# Minibinder substitutions against immunity protein Imm1

The target is immunity protein Imm1: MVALEAWFDRNAEGPTIVHTPAELDAVLDTVVEWNMPTTVQLLTADNPGHVLLDVGLDARTGRGVLYYFGPDKPDGWISKGPYAAEPPPIYYFTGSDTEFPADAEIPLADARRAAHEFMHNGGGWPNGIEGQPRWD

The starting minibinder is: MPKAIKEVYNIALKYAEKYGEPAVWNFLLFVKNYEQSDNVDVDYVIKRLLYTKDEMPKEAVEEILKALKQ

Computed backbone of the complex, before any changes:
């Protein structure tokens, strides 16, 4: 288990530092309560230049997305789920839009579990979630 | 990815390859997050840059900041 930097609040002066699963849930709960499709960007706090997991959360649909960069996925890796969104889903990171593939969305609970798995596995792709390459 | 952000990405890549500094690679990954974005909050990108500036080469910070402010 590793500490994380969580970037999600455009009005904050810096990241929220997450040391525990409870602190991670507090961040995720905060974003979910905004009730719009929103990304929390997670970096490992003790080696931030190597891995990144974006966790998209949308309470309105009960869905989320994942976008990962790491040594084994330098061009990016995206969640692949059971949905087929039309139009393709958009999640906002600090007010900036990101369009995801039509089949990228996973259940919200799985996106939340993936954030915890990233913390527990020390910055790897979350176990049990199918992924796909970035489409361009 | 907006043109200004693509320029910043290319600058960050240049300095990451030149110096190999972890803080520059971290900033590069942060900017790569906007690869599928049409709109980017430039003030937030500046805030992020300034958070790590003391760990980055000064010329990299100056060149990136100039690109963000034009």
């Amino acid at each position: 288990m590793v500490a994380l930097e969580a970037w999600f609040d455009r009005n904050a002066e810096g990241p929220t530092i997450v040391h525990t699963p409870a602190e991670l849930d507090a961040v995720l709960d905060t974003v979910v309560e905004w009730n719009m499709p929103t990304t929390v960007q997670l970096l490992t706090a003790d080696n931030p230049g190597h891995v990144l997991l974006d966790v998209g959360l949308d309470a309105r649909t009960g869905r989320g997305v994942l976008y990962y960069f790491g040594p084994d996925k330098p061009d990016g890796w995206i969640s692949k789920g059971p949905y087929a969104a039309e139009p393709p889903p958009i999640y906002y990171f600090t007010g900036s839009d990101t369009e995801f593939p039509a089949d990228a969305e996973i259940p919200l609970a799985d996106a939340r579990r993936a954030a915890h798995e990233f913390m527990h596995n020390g910055g790897g792709w979350p176990n049990g979630i199918e992924g796909q390459p970035r489409w361009d | 990815m907006p043109k200004a952000i693509k320029e910043v990405y290319n600058i960050a890549l240049k300095y990451a390859e030149k110096y190999g500094e972890p803080a520059v690679w971290n900033f590069l990954l942060f900017v790569k997050n906007y690869e599928q974005s049409d709109n980017v909050d430039v003030d937030y990108v500046i805030k992020r840059l300034l958070y790590t500036k003391d760990e980055m080469p000064k010329e990299a910070v100056e060149e990136i900041l100039k690109a963000l402010k034009q």

Every structure and every effect on binding described here comes from computation, not from an experiment.

## Step 1: Gln36Lys, Tyr44Asp, Arg48Leu

In the binder's loop, Gln36 pairs backbone to backbone with target Glu99. On helix 3, Tyr44 lies against target Arg10, Phe93 and Thr94, and Arg48 against target Trp7. The thing to know about this trio is that it is predicted to weaken the interaction greatly. No reliable pose emerges. Replacing an aromatic ring with a short acid may be costly, but the substitutions cannot be separated.

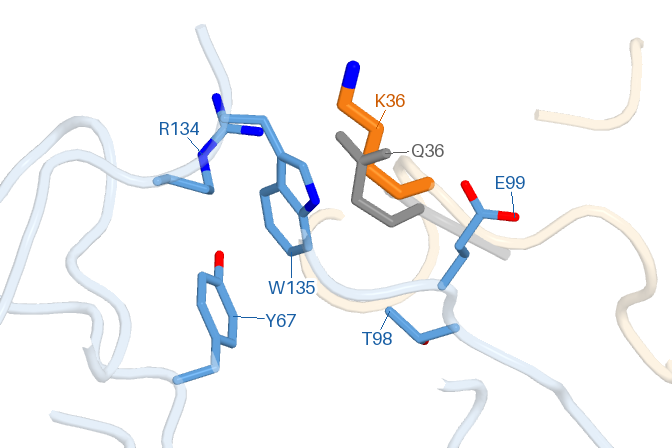
Gln36Lys, with the old side chain in gray, the new one in orange, and target residues including Glu99 and Arg134 in blue. These views use one predicted model apiece and draw its polar contacts as dashes; the text counts only contacts that most of the models share.

## Step 2: Asn33Leu, Glu35Lys, Asn39Lys

On helix 2, Asn33 hydrogen-bonds to target Gln41 and Glu35 forms a salt bridge with target Arg134. Loop residue Asn39 bonds to target Ser96 and Asp97. In the model, this variant may well bind far less tightly than the parent sequence. Its placement is uncertain, though lysine at 35 would plausibly repel the target's arginine.

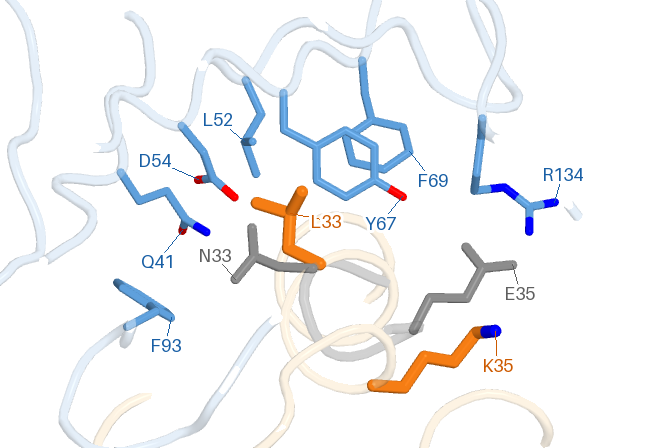
Asn33Leu and Glu35Lys, laid onto the earlier pose near target Gln41 and Arg134.

## Step 3: Leu29Ser, Asp41Ser

Leu29 on helix 2 rests against target His50, while Asp41 in the loop pairs with target Arg10 and bonds through its backbone to target Ser96. The variant should, by prediction, bind less tightly than the parent sequence. It cannot be placed with confidence, but serine offers neither leucine's nonpolar bulk nor aspartate's charge, and either loss could matter.

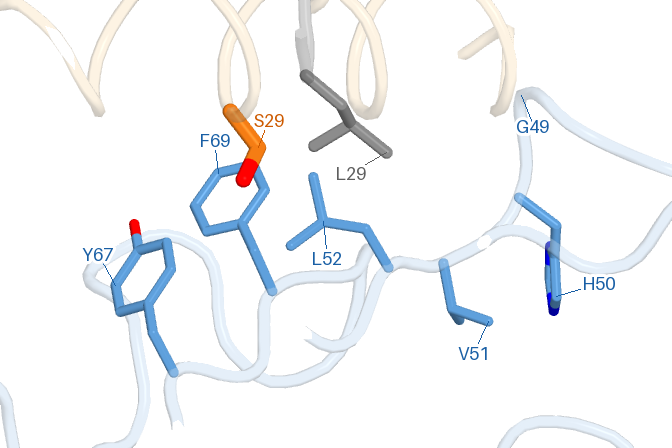
Leu29Ser near target His50, Val51 and Leu52.

## Step 4: Gln36Arg, Asp38Pro, Thr52Tyr

Gln36 has its backbone link to target Glu99. Loop residue Asp38 bonds through its backbone to target Asp97, placing two acids close together, and Thr52 on helix 3 has no lasting contact. What is modeled here appears to enhance binding, and the variant becomes the parent sequence.

Arg36 trades the backbone link for contact with target Trp135 and a salt bridge to target Asp136. Pro38 rests on target Asp97, and Tyr52 hydrogen-bonds to target Glu5. Relief of charge repulsion and tyrosine's longer reach may both contribute.

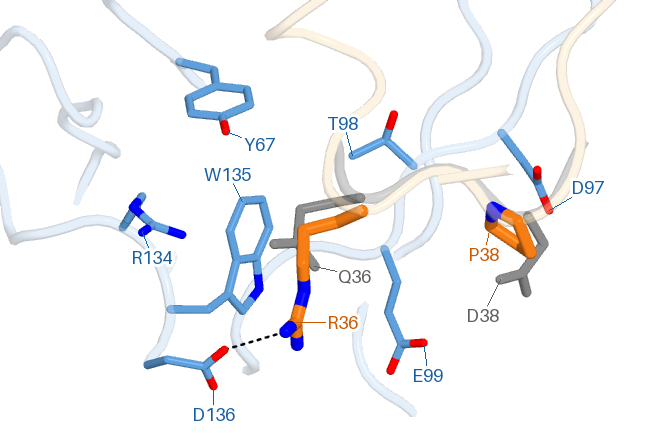
Gln36Arg and Asp38Pro with target Asp97, Trp135 and Asp136.

## Step 5: Leu29Phe, Phe30His, Ser37Gly

Leu29 now touches target His50, Val51, Leu52 and Phe69, and its neighbor Phe30 meets target Phe93. Loop residue Ser37 hydrogen-bonds to target Asp97 and Thr98. Checked in silico, the set looks like a major downgrade. Phe29 keeps leucine's partners and His30 bonds to target Trp7, but Gly37 loses both of serine's bonds. A looser, less anchored loop is one possible cause.

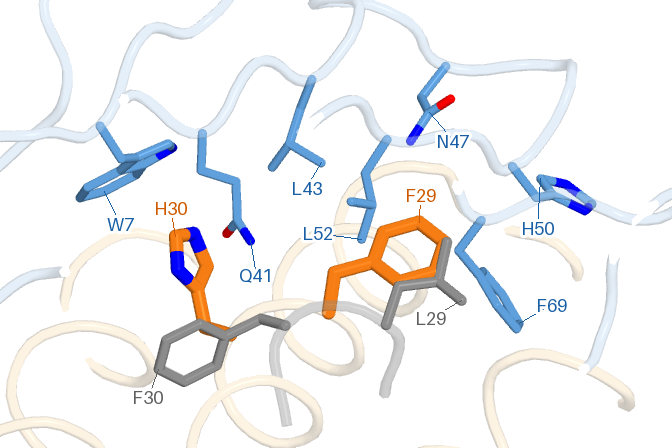
Leu29Phe and Phe30His with target Trp7, Leu43 and Phe69.

## Step 6: Phe30Arg, Asn33Leu, Val40Leu

Phe30 contacts target Phe93, Asn33 now bonds to target Asp54, and Val40 in the loop grazes target Ser96. With all three replaced, the resulting binder is predicted to be about as tight as the parent sequence, which is retained. The new side chains only brush the target. Added contacts from binder Asn39 and Asp41 may offset what is lost.

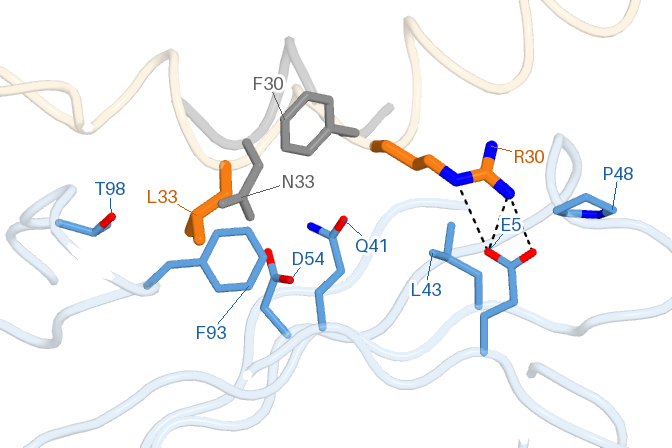
Asn33Leu and Phe30Arg near target Leu43, Asp54 and Phe93.

## Step 7: Phe30His, Val40Thr

Phe30 again starts against target Phe93, and Val40 at the edge of target Ser96. The point about this pair is that it weakens the computed interaction. His30 hydrogen-bonds to target Trp7 and Gln41, and Thr40 to target Ser96, but the binder shifts and its Asn33 loses target Asp54. The new bonds apparently do not repay the disturbance.

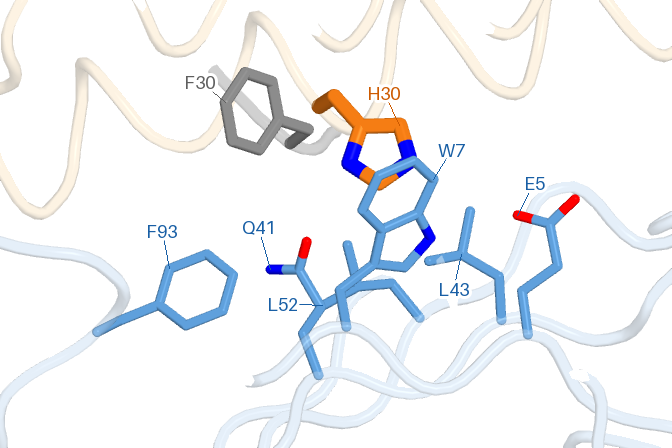
Phe30His with target Trp7, Gln41 and Phe93.

## Step 8: Arg48Pro

Arg48 lies against target Trp7 and now hydrogen-bonds to target Gln41. Taken alone, Arg48Pro may well bind as tightly in the model as the parent sequence, and it is not carried forward. The proline still touches target Trp7, while binder Asn26 gains bonds to target Glu5, Thr44 and Asn47. These may compensate for the lost bond and for proline's usual cost in a helix.

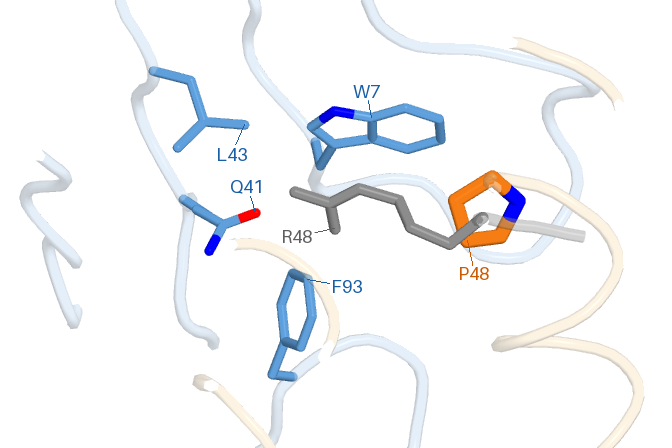
Arg48Pro beside target Trp7 and Gln41.

## Step 9: Trp25Gln, Val40His, Arg48Phe

Trp25 on helix 2 covers target Gly49, Val40 skims target Ser96, and Arg48 engages target Trp7 and Gln41. The variant is expected to bind less tightly than the parent sequence. Phe48 meets target Trp7, Leu43 and Pro48, but Gln25 finds no steady partner. The binder moves and its Leu29 leaves target Val51 and Leu52, which may outweigh the new packing.

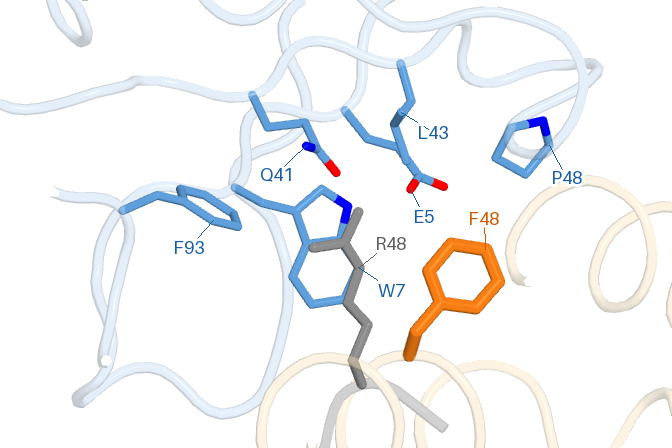
Arg48Phe with target Trp7, Leu43 and Pro48.

## Step 10: Phe30Ile, Lys32Arg

On helix 2, Phe30 touches target Phe93, and Lys32 lies along target Phe69 and Asp75. The modeled pair appears to enhance binding, and both substitutions enter the parent sequence. Arg32 keeps target Phe69, forms a salt bridge with target Asp75 and bonds to the backbone of target Pro74. Ile30 makes only glancing contacts. Arginine's branched head, able to serve both partners, is a plausible source of the gain, although it is not tested alone.

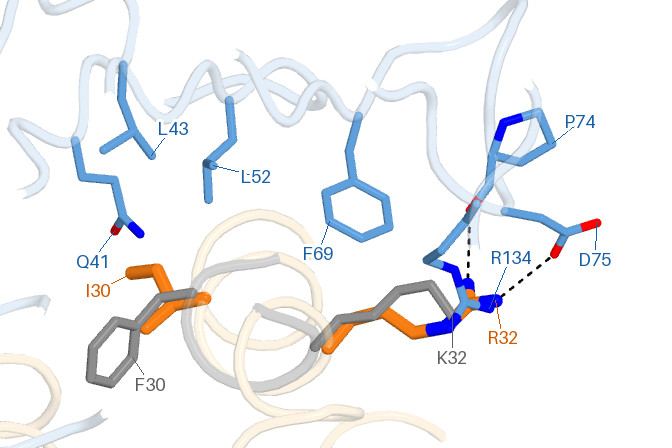
Lys32Arg and Phe30Ile with target Leu43, Phe69, Pro74 and Asp75.

## Step 11: Asn26Gln, Leu29Glu, Pro38Lys

Asn26 on helix 2 touches target Pro48, Leu29 sits against target His50, Val51 and Phe69, and Pro38 rests on target Asp97. In silico, this looks like a downgrade. Gln26 moves to target Gly49, and Lys38 bonds to target Asp97 through its backbone, without a salt bridge. Glu29 retains only target Phe69, suggesting that an acid suits this largely nonpolar patch poorly.

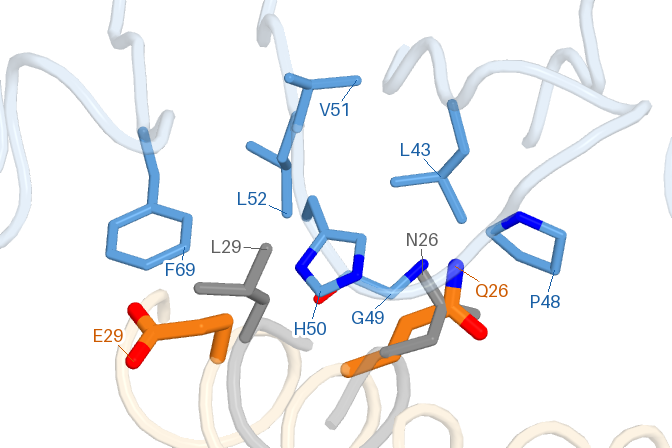
Leu29Glu and Asn26Gln near target Gly49, Val51 and Phe69.

## Step 12: Asp41Pro, Lys47Phe

Asp41 now links target Arg10, Thr94, Gly95 and Ser96, while Lys47 on helix 3 bonds to the backbone of target Arg10 and Ala12. When this pair is evaluated, the predicted binder is looser than the parent sequence. Pro41 merely touches target Ser96, and Phe47 lies on target Trp7 and Glu13. Packing seems a poor exchange for the polar network.

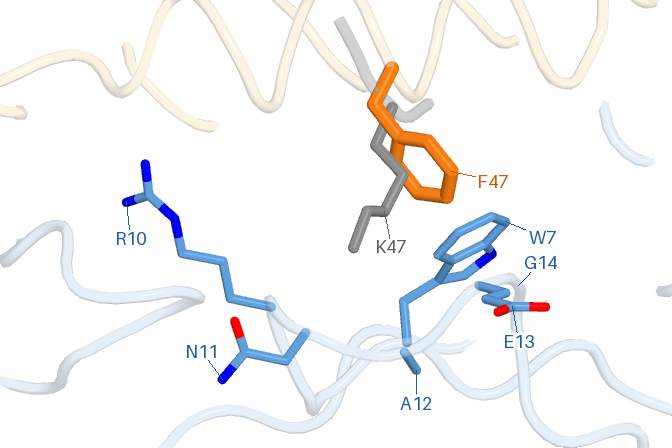
Lys47Phe with target Trp7, Arg10, Ala12 and Glu13.

## Step 13: Asp41Thr

Here only Asp41 changes, with its salt bridge to target Arg10 and hydrogen bonds to target Thr94, Gly95 and Ser96. The thing to know about Asp41Thr is that it sharply weakens the predicted interaction. Thr41 manages only a faint contact with target Ser96. A neutral, branched side chain apparently cannot replace the carboxylate that bridges two target loops.

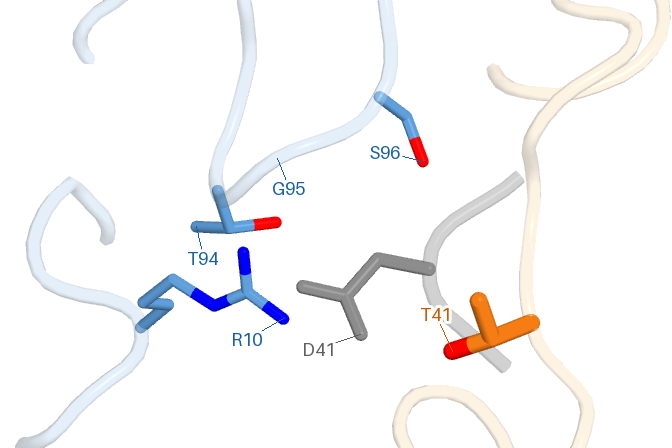
Asp41Thr among target Arg10, Thr94, Gly95 and Ser96.

## Step 14: Arg36Met

In the current parent sequence, Arg36 touches target Trp135 and sits near the like charge of target Arg134. Taken alone, Arg36Met may well bind more tightly in the model, and it is carried forward. Met36 settles among target Tyr67, Ile78, Thr98, Phe100 and Arg134, and the backbone pairing with target Glu99 returns. A flexible, nonpolar chain probably fills this pocket while removing the repulsion.

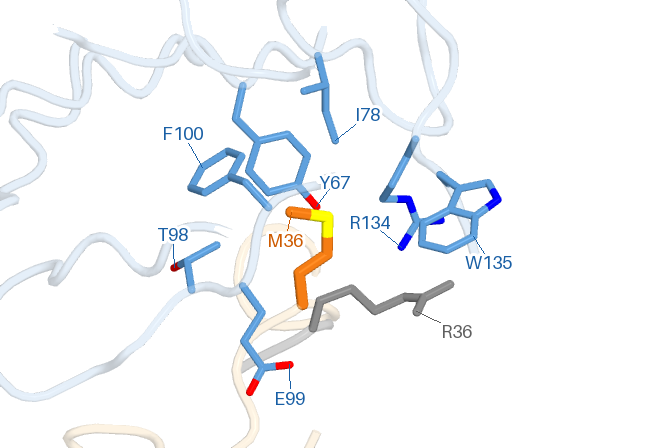
Arg36Met with target Tyr67, Ile78, Glu99 and Phe100.

## Step 15: Asp43Glu, Arg48Leu

On helix 3, Asp43 forms a salt bridge with target Arg10, and Arg48 contacts target Trp7 and Gln41. The variant should, as computed, bind much less tightly than the parent sequence. Glu43 keeps the charge but loses the bridge, and Leu48 retains only target Trp7. Since proline at 48 is tolerated in an earlier background, the lost bridge is a reasonable but unproven suspect.

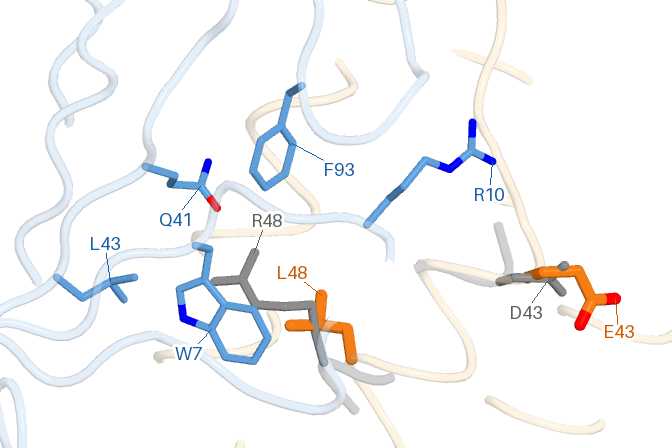
Arg48Leu and Asp43Glu near target Trp7, Arg10 and Gln41.

## Step 16: Met36Val, Asn39Tyr

Met36 occupies the pocket by target Tyr67 and Phe100, and Asn39 holds target Asp97 through backbone and side chain. What is modeled in this case appears to impair binding severely. Val36 touches only target Trp135, Tyr39 keeps just part of the bonding to target Asp97, and binder Asp41 loses its bonds to target Thr94 and Gly95. An emptied pocket and a disturbed loop may both contribute.

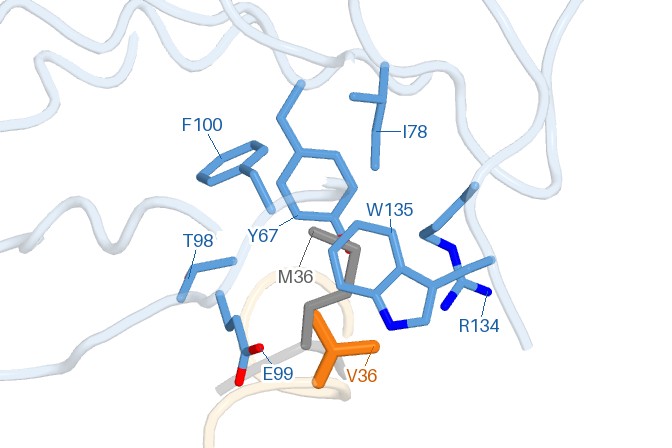
Met36Val with target Tyr67, Phe100 and Trp135.

## Step 17: Met36Gly, Arg48Met, Tyr52Glu

Met36 fills the same pocket, Arg48 meets target Trp7 and Gln41, and Tyr52 contacts target Glu5 and Trp7. Checked in silico, the combination looks like a steep downgrade. Met48 lies on target Trp7 and Phe93, but Gly36 has no side chain for the pocket, and Glu52 brings a negative charge close to target Glu5. Either of the last two could account for much of the loss.

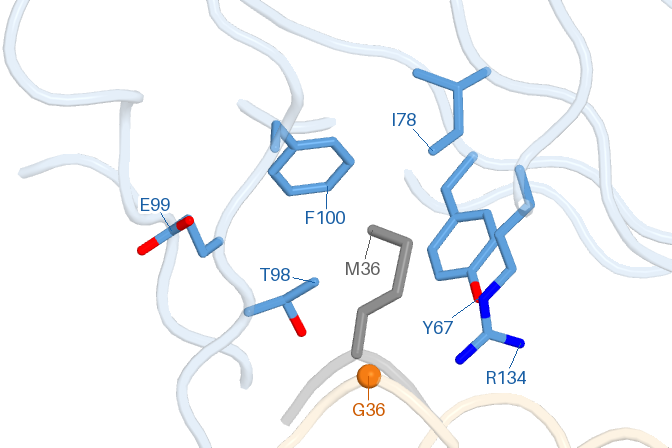
Met36Gly near target Tyr67, Ile78 and Phe100.

## Step 18: Asp41Trp

Asp41 still ties target Arg10 to target Thr94, Gly95 and Ser96. It is tryptophan that is evaluated here, and the resulting binder is predicted to be looser than the parent sequence. Trp41 leans on target Arg10 and keeps the backbone bond to target Ser96, but the salt bridges from binder positions 41 and 43 disappear. Bulk again seems no substitute for charge pairing.

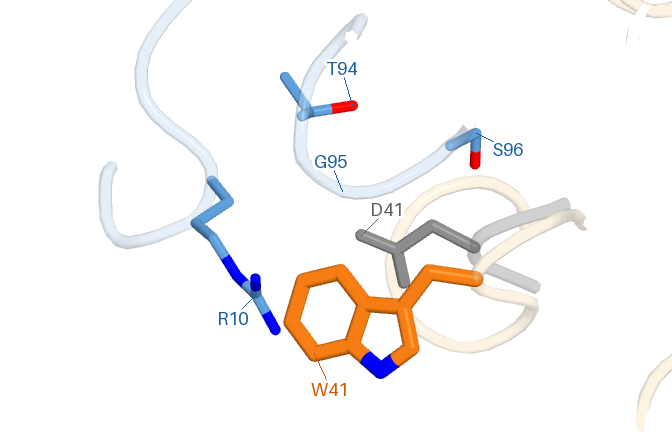
Asp41Trp among target Arg10, Thr94, Gly95 and Ser96.

## Final design: Phe30Ile, Lys32Arg, Gln36Met, Asp38Pro, Thr52Tyr

The best design is the step 14 variant, which includes the substitutions retained from steps 4 and 10. It is predicted to bind far better than the start, with a confidently modeled interface.

Its sequence is: MPKAIKEVYNIALKYAEKYGEPAVWNFLLIVRNYEMSPNVDVDYVIKRLLYYKDEMPKEAVEEILKALKQ

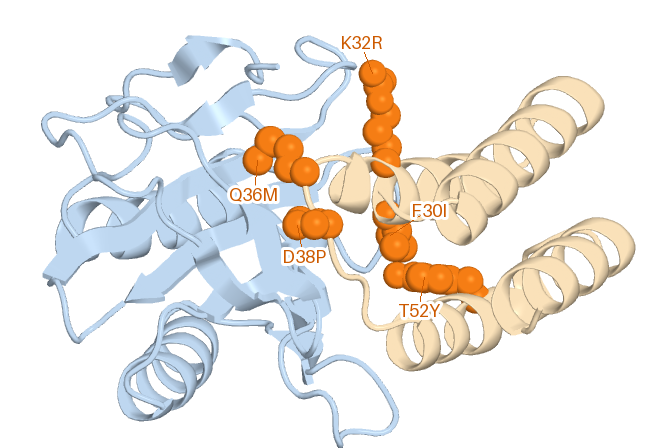
The final complex, with the target in pale blue, the binder in pale orange, and side chains that differ from the start as orange spheres.

## What Imm1 wants from a binder

The clearest preferences, supported by single substitutions, lie in the binder's loop. The predictions favor methionine at 36 for the pocket around target Tyr67, Ile78 and Phe100, and aspartate at 41 between target Arg10 and Thr94 to Ser96.

With less certainty, they favor Ser37, Pro38 and Asn39 along target Asp97, Leu29 on the patch around target Val51 and Phe69, Arg32 facing target Asp75, and Glu35 facing target Arg134. On helix 3, the preferred design keeps Asp43 and Lys47 at the target's Arg10 loop, and tyrosines at 44, 51 and 52 around target Trp7. Binder positions 30 and 48 tolerate some replacements.

The predictions disfavor losing the carboxylate at 41 and placing short or positively charged side chains at 36. Combinations that put acids at 29, 44 or 52 also fare poorly, as do those that gain contacts while shifting the binder from its pose.